Biochemist: The target is a putative gamma-glutamylcyclotransferase from Brassicaceae: MTSSDQSPSHDVFVYGSFQEPAVVNLILECAPVMVSAQLHGYHLYRLKGRLHPCISPSDNGLINGKILTGLTDSQLESLDMIEGTEYVRKTVEVVLTDTLEKKQVETIVWANKDDPNMYGEWDFEV

The starting design is a minibinder of 67 residues: MIRILKEVFDRMAAKGYDKDKEFRDLYERVKVLAKKYDAGNLSEKEMRELDRRGRKIIRRLLEFLKY

Predicted complex (target, then binder):
Amino acid sequence: MTSSDQSPSHDVFVYGSFQEPAVVNLILECAPVMVSAQLHGYHLYRLKGRLHPCISPSDNGLINGKILTGLTDSQLESLDMIEGTEYVRKTVEVVLTDTLEKKQVETIVWANKDDPNMYGEWDFEV
Amino acid sequence: MIRILKEVFDRMAAKGYDKDKEFRDLYERVKVLAKKYDAGNLSEKEMRELDRRGRKIIRRLLEFLKY
Repeated sequence: MTSSDQSPSHDVFVYGSFQEPAVVNLILECAPVMVSAQLHGYHLYRLKGRLHPCISPSDNGLINGKILTGLTDSQLESLDMIEGTEYVRKTVEVVLTDTLEKKQVETIVWANKDDPNMYGEWDFEV
Repeated sequence: MIRILKEVFDRMAAKGYDKDKEFRDLYERVKVLAKKYDAGNLSEKEMRELDRRGRKIIRRLLEFLKY
């Protein structure tokens, strides 16, 4: 039973290494419920000189990722500090793959939408 | 915490992160910490120091971890 009627809880959409439960456990010290979801209208880019991805608006884009559910304010702040100023937090609408339910969640988007270092398509599964 | 940290490095290396020199250097440091942890017989003080060194490595690992 969730008891957070007095505290906000946060759901975040992740598309990179935070899809790995071991990473989430290491960094957030929790094992949140993770739900498969799709984000439309964004593309998952590779970044020149970096091993991590980013996302940015793209009309026909589709990203498969996961929702981390029920994060506390403190956990969300920790994620923001980790990601730094190269990303900005944004509310987006995702579709849960199992139920087709639409849900408003938070994610991070590359701050410079015109960054020439964004290219290709990043694949977590490779 | 040290075993989880090692597991994360193992999984990231399998994804190709070990092509990066800084990642490889951190990974080797984690392997040393994991070996000490697995050998056992550490005092509370030694365990706290192992944890401190692990947390320093985590701060550097964060450059590779994104949403």

Where do they meet?

Structural biologist: The binder's first helix lies against target Glu20, Ala22, Val23 and Leu26. Its third helix reaches target Leu26, Ile27, Leu51 and Ile82, and its tail hydrogen-bonds to the target backbone from Tyr15 to Ser17. All structures and outcomes here are computed rather than measured, so they may be mistaken.

Biochemist: Does Y17L bring about stronger binding than that of the starting design?

Structural biologist: No, predicted binding weakens. Binder Tyr17 sits in a loop and rests against target Leu51, and with leucine there is no reliable placement of the binder. The broad aromatic ring may cover Leu51 better.

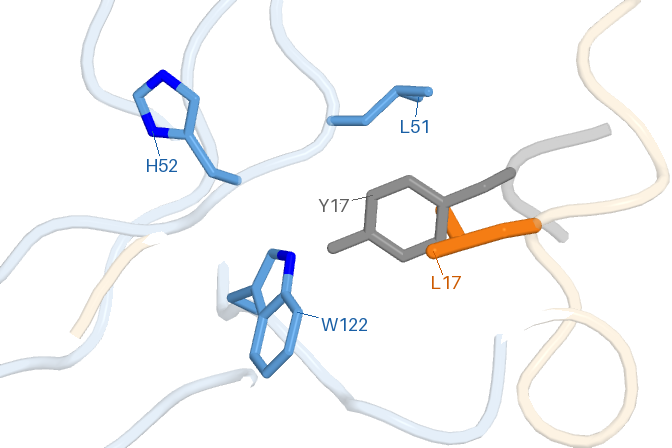
Y17L near target Leu51, His52 and Trp122, with the old side chain gray, the new one orange and target residues blue. The close-ups each come from a single predicted structure, whose polar contacts are dashed; the discussion ignores those that don't recur across predictions.

Biochemist: Assess whether E7F damages binding to the target.

Structural biologist: It does; modelled binding suffers. Glu7, on the binder's first helix, touches target Ala22, while the phenylalanine variant has no well-defined bound position. This spot may suit a flexible polar group better than a rigid ring.

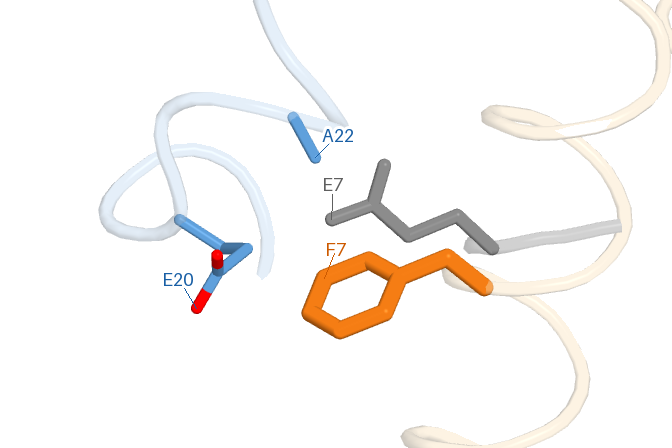
E7F beside target Glu20 and Ala22.

Biochemist: Estimate whether L62W improves, impairs, or maintains binding.

Structural biologist: It likely maintains it, by prediction. Leu62, on the binder's third helix, meets target Ile27 and Ile82; tryptophan keeps only Ile82. Its larger surface may offset the lost contact, but the mutation is not carried forward.

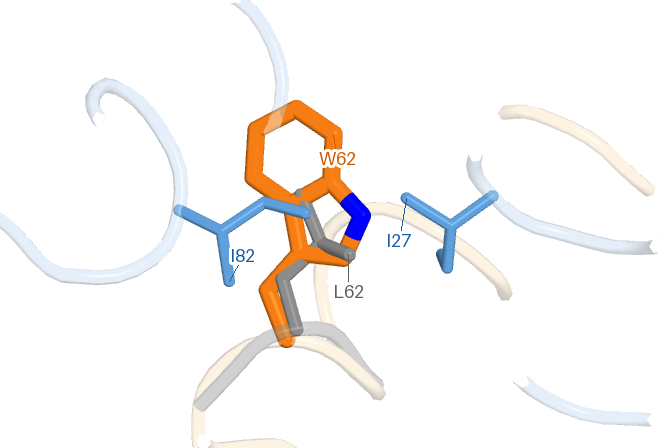
L62W with target Ile27 and Ile82.

Biochemist: Should I expect L65Y to leave binding intact, or change it?

Structural biologist: Expect a change, much for the worse. Leu65, in the binder's tail, nestles against target Ser17, Val23 and Ile27. With tyrosine the binder cannot be placed convincingly, perhaps because the long, polar-tipped ring fits this mostly nonpolar patch poorly.

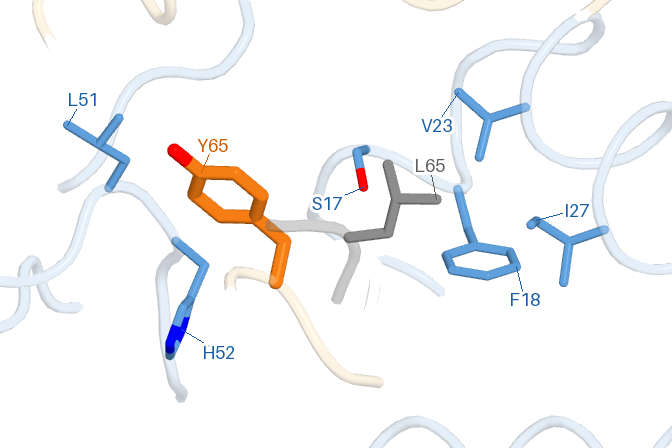
L65Y laid onto the earlier pose, near target Ser17, Phe18, Val23 and Ile27.

Biochemist: Which direction does affinity move with Y67R?

Structural biologist: Sharply downward, in the prediction. Tyr67 ends the binder and contacts target residues including Val12, Val14, Tyr15, Leu79 and Ile108, while its backbone hydrogen-bonds to Tyr15, Gly16 and Glu83. Arginine leaves the complex uncertain; placing a charge among so many nonpolar groups is probably costly.

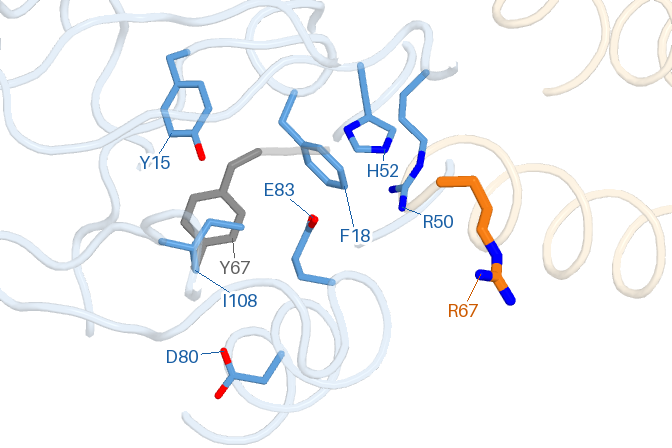
Y67R superimposed on the earlier pose, with target Tyr15, Phe18, Glu83 and Ile108.

Biochemist: For the L65I variant, indicate the direction of any change in binding.

Structural biologist: No directional change is predicted. Isoleucine keeps the tail's contacts with target Ser17, Val23 and Ile27, and binder Lys15 picks up target Glu125. Set beside the tyrosine trial, this suggests that a medium aliphatic side chain fits here. Leu65 stays.

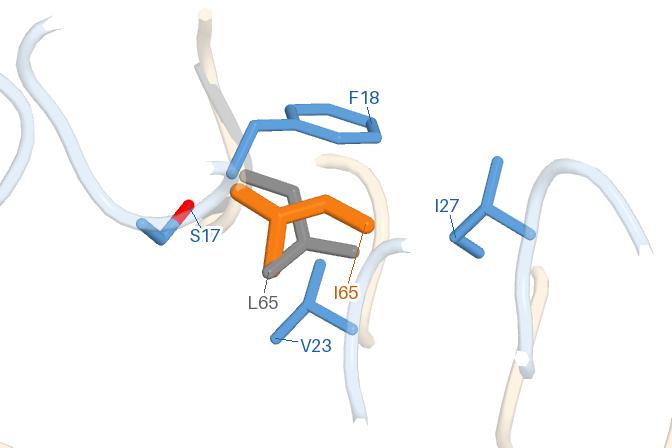
L65I against target Ser17, Phe18, Val23 and Ile27.

Biochemist: Does K66N give stronger binding than the current lead?

Structural biologist: No, computed binding weakens greatly. Lys66, in the binder's tail, lies along target His52 and Glu83 and shares a backbone hydrogen bond with Ser17. Asparagine yields no dependable arrangement, possibly because it lacks both lysine's reach and its positive charge near Glu83.

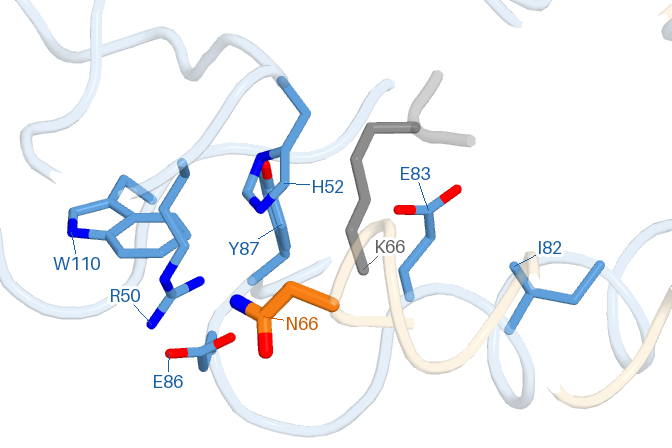
K66N laid onto the earlier pose, near target His52, Ile82, Glu83 and Tyr87.

Biochemist: Assess whether L5F damages binding.

Structural biologist: It does; predicted binding suffers badly. Leu5, on the binder's first helix, presses against target Leu26, and the phenylalanine variant finds no clear seat. Both side chains are hydrophobic, so size or shape is the likelier problem.

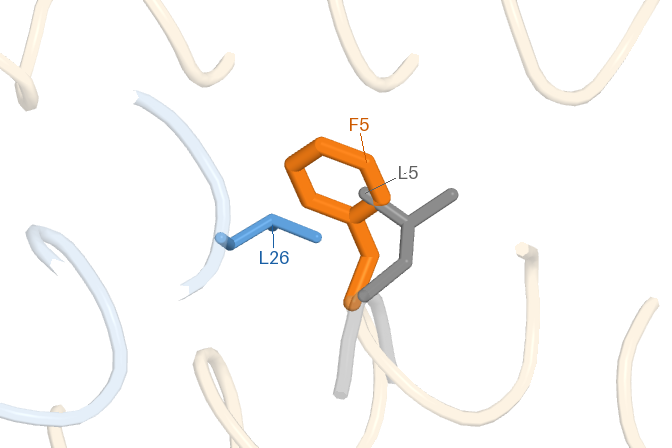
L5F next to target Leu26.

Biochemist: Estimate whether R11I improves, impairs, or maintains binding.

Structural biologist: It likely improves it, by a large predicted margin. Arg11, on the binder's first helix, forms a salt bridge with target Glu20. Isoleucine gives that up but still touches Glu20, and binder Met12 gains contacts with target Ser17 and Phe124. Salt bridges compete with water, so closer nonpolar packing may be worth more. This variant becomes the current lead.

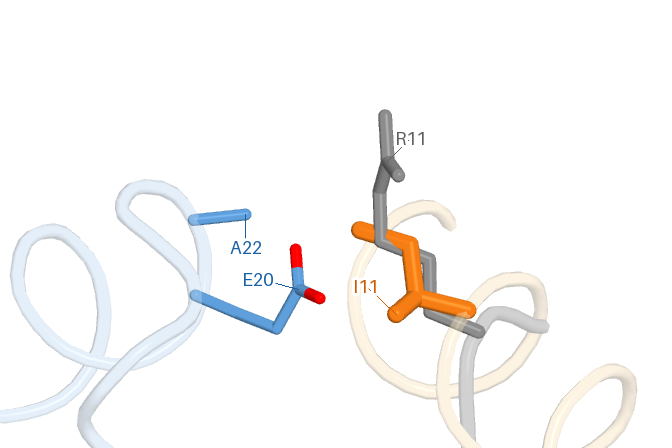
R11I beside target Glu20 and Ala22.

Biochemist: Should I expect D20Y to leave that lead's binding intact, or change it?

Structural biologist: Expect a large change for the worse. Binder Asp20, in a loop, touches target Leu51, and so does tyrosine. Elsewhere, binder Leu65 loses target Ile27, but the contacts hardly explain so large a drop.

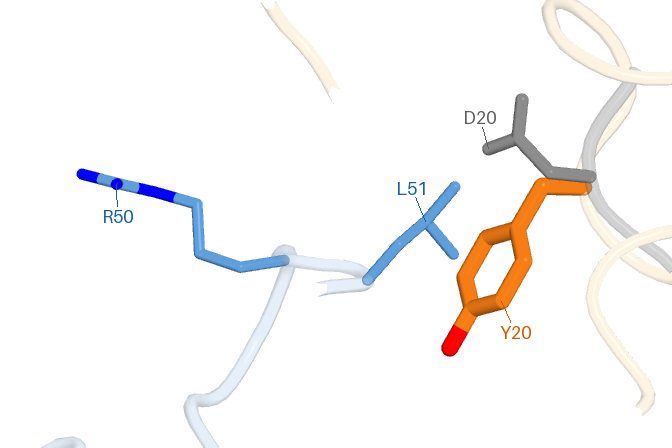
D20Y with target Arg50 and Leu51.

Biochemist: Which direction does affinity move with M1G?

Structural biologist: Upward, as modelled. Met1, at the binder's start, only grazes target Leu26, and glycine makes no lasting contact. Binder Lys66 gains a backbone hydrogen bond with target Phe18, while binder Leu65 loses target Ile27, so the benefit seems indirect. The current lead is now M1G/R11I.

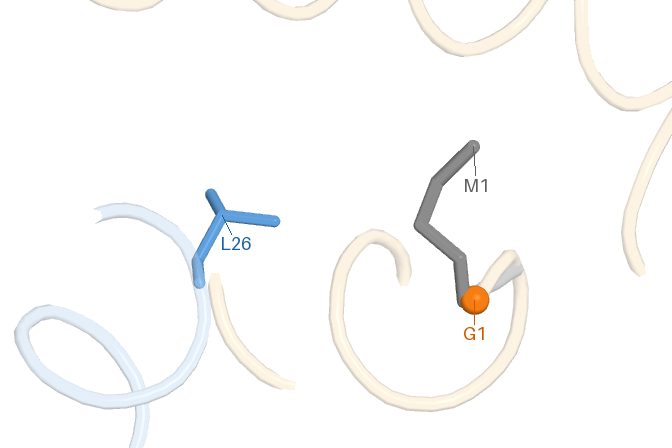
M1G near target Leu26.

Biochemist: For the K66L variant, indicate the direction of any change in binding.

Structural biologist: Downward: predicted binding deteriorates greatly. In the current lead, binder Lys66 contacts target His52 and Glu83 and hydrogen-bonds to the Ile82 backbone. Leucine keeps the backbone pairing with target Ser17 and Phe18 but lies against Tyr15, Gly16 and Pro53 instead, and binder Tyr67 loses its bond to Gly16. The new packing apparently cannot replace lysine's polar interactions.

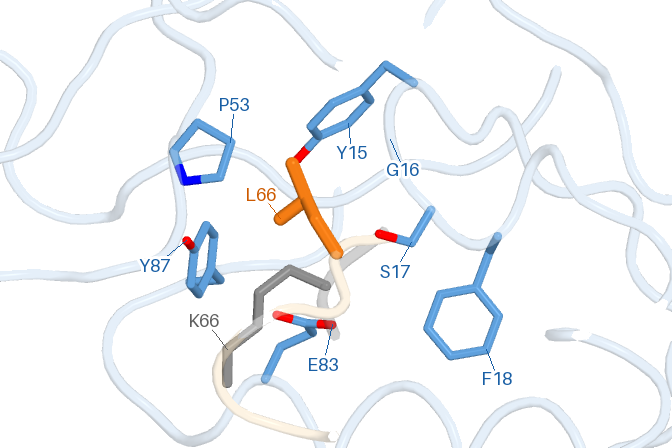
K66L among target Tyr15, Gly16, Ser17, Phe18, Pro53 and Glu83.

Biochemist: Does K66D bring about stronger binding than that of the current lead?

Structural biologist: No, modelled binding is far weaker. Aspartate merely brushes target Ser17, and the binder shifts: its Ile4 leaves target Leu26, its Met12 leaves Ser17, and its Tyr17 loses a hydrogen bond to the Leu51 backbone. Repulsion from target Glu83 may contribute, though the neutral replacements also fare badly.

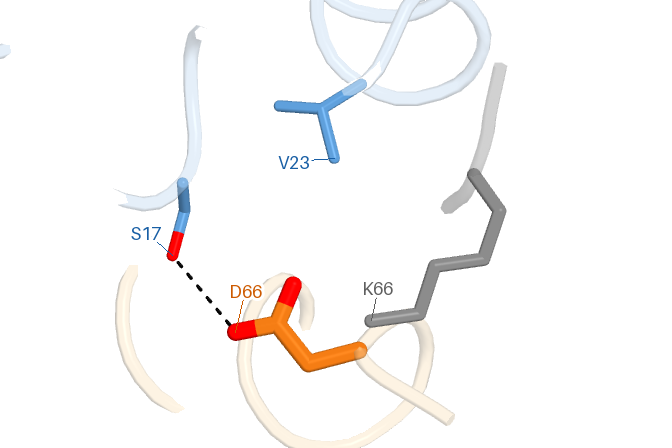
K66D with the old binder laid onto the new pose, near target Ser17 and Val23.

Biochemist: Assess whether G16I damages binding.

Structural biologist: It does; computed binding suffers severely. Binder Gly16, in the loop after the first helix, makes only faint contact with target Val126, and the isoleucine variant has no trustworthy placement. Glycine may permit a turn that a branched residue resists.

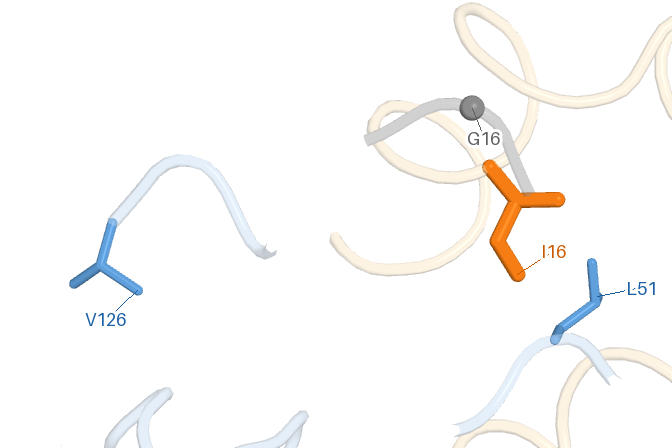
G16I with target Leu51 and Val126.

Biochemist: Estimate whether F64E improves, impairs, or maintains binding.

Structural biologist: It likely impairs it, and the predicted loss is large. Phe64, on the binder's third helix, covers target Leu51; with glutamate, the binding mode is unresolved. A carboxylate is presumably a poor partner for that hydrophobic side chain.

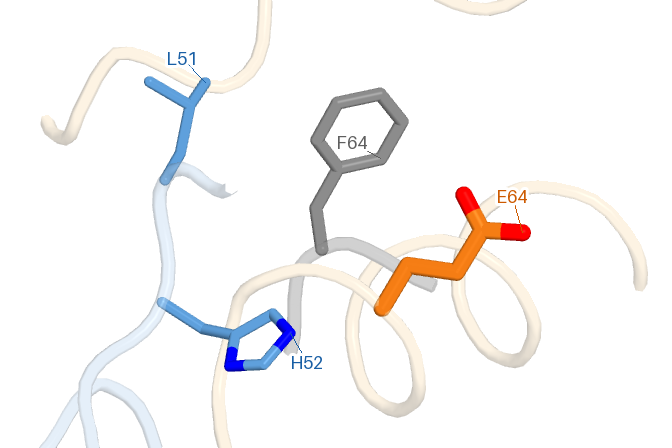
F64E superimposed on the earlier pose, beside target Leu51 and His52.

Biochemist: Should I expect Y67V to leave binding intact, or change it?

Structural biologist: Expect a change for the better. At the binder's end, valine keeps the backbone hydrogen bonds to target Tyr15, Gly16 and Glu83. It gives up contacts including target Val12, Val14 and Leu79, retains Tyr15 and Ile108, and adds Pro53 and Tyr87. The smaller nonpolar group may seat more easily, even though binder Leu65 loses target Val23 and binder Lys66 loses its bonds to target Ser17. Y67V joins the current lead.

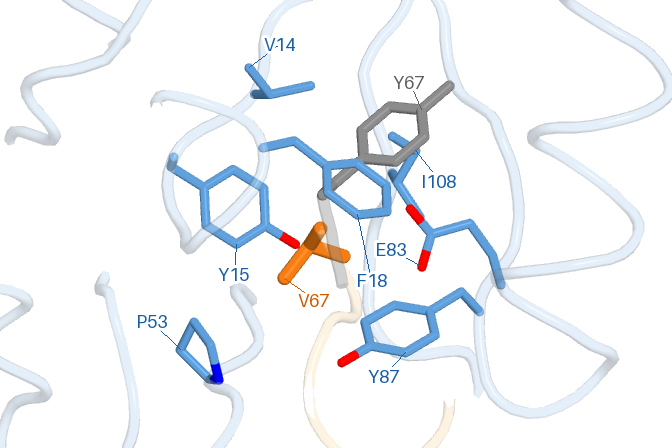
Y67V among target Val14, Tyr15, Pro53, Glu83, Tyr87 and Ile108.

Biochemist: With Val67 in the binder, which direction does affinity move with K66N?

Structural biologist: Steeply downward, by prediction. Binder Lys66 now lies against target His52, Glu83 and Tyr87 and hydrogen-bonds to the backbones of Ile82 and Glu83. Asparagine again gives no reliable complex, and is probably too short to make those bonds.

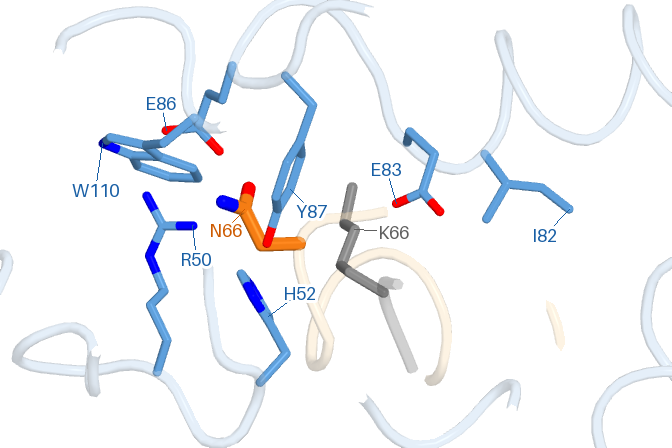
K66N laid onto the earlier pose, with target His52, Ile82, Glu83 and Tyr87.

Biochemist: For K66D on this same lead, indicate the direction of any change.

Structural biologist: Downward: modelled binding deteriorates greatly. Aspartate touches target Gly16, His52 and Pro53 and hydrogen-bonds with Ser17 and Phe18, but lysine's bonds to Ile82 and Glu83 are gone. Binder Leu65 regains target Val23 and Ile27, while binder Val67 trades target Pro53 and Tyr87 for Val14. The rearranged tail seems unable to make up for the missing lysine.

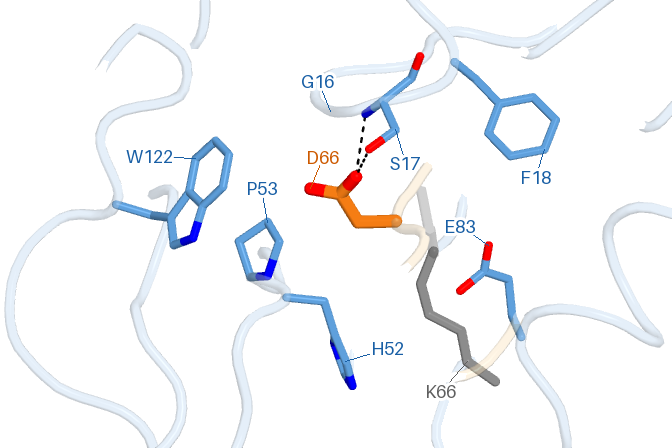
K66D among target Gly16, Ser17, Phe18, His52, Pro53 and Glu83.

Biochemist: Which design ranks highest overall?

Structural biologist: M1G/R11I/Y67V, predicted to bind far better than the start, with a confidently modelled interface. Its sequence is: GIRILKEVFDIMAAKGYDKDKEFRDLYERVKVLAKKYDAGNLSEKEMRELDRRGRKIIRRLLEFLKV

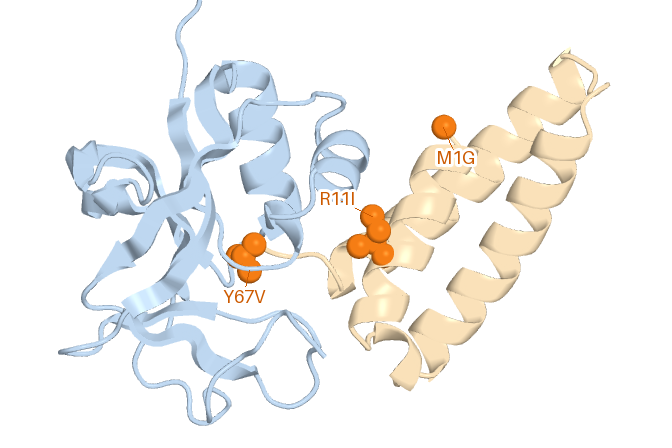
The whole final complex, with the target pale blue, the binder pale orange and the side chains that differ from the start as orange spheres.

Biochemist: What does this target want from a binder?

Structural biologist: The predictions favor aliphatic side chains against the target helix bearing Ala22, Val23 and Leu26, supplied by binder Ile4, Leu5, Val8 and Ile58. They prefer isoleucine to arginine at binder position 11, with binder Met12 against target Ser17 and Phe124 and binder Lys15 pairing with target Glu20. Target Leu51 appears best served by aromatic rings at binder positions 17 and 64, while target Ile82 accepts leucine or tryptophan at binder position 62.

In the binder's tail, they favor leucine or isoleucine at 65, lysine at 66 to reach the target backbone at Ile82 and Glu83, and a compact valine at 67 whose backbone pairs with target Tyr15 and Gly16. Glycine is preferred at binder positions 1 and 16.

They argue against replacing binder Lys66, and against glutamate at 64, arginine at 67, phenylalanine at 5 or 7, and tyrosine at 20 or 65. Fit seems to matter more than bulk, since none of the added aromatic rings improves predicted binding.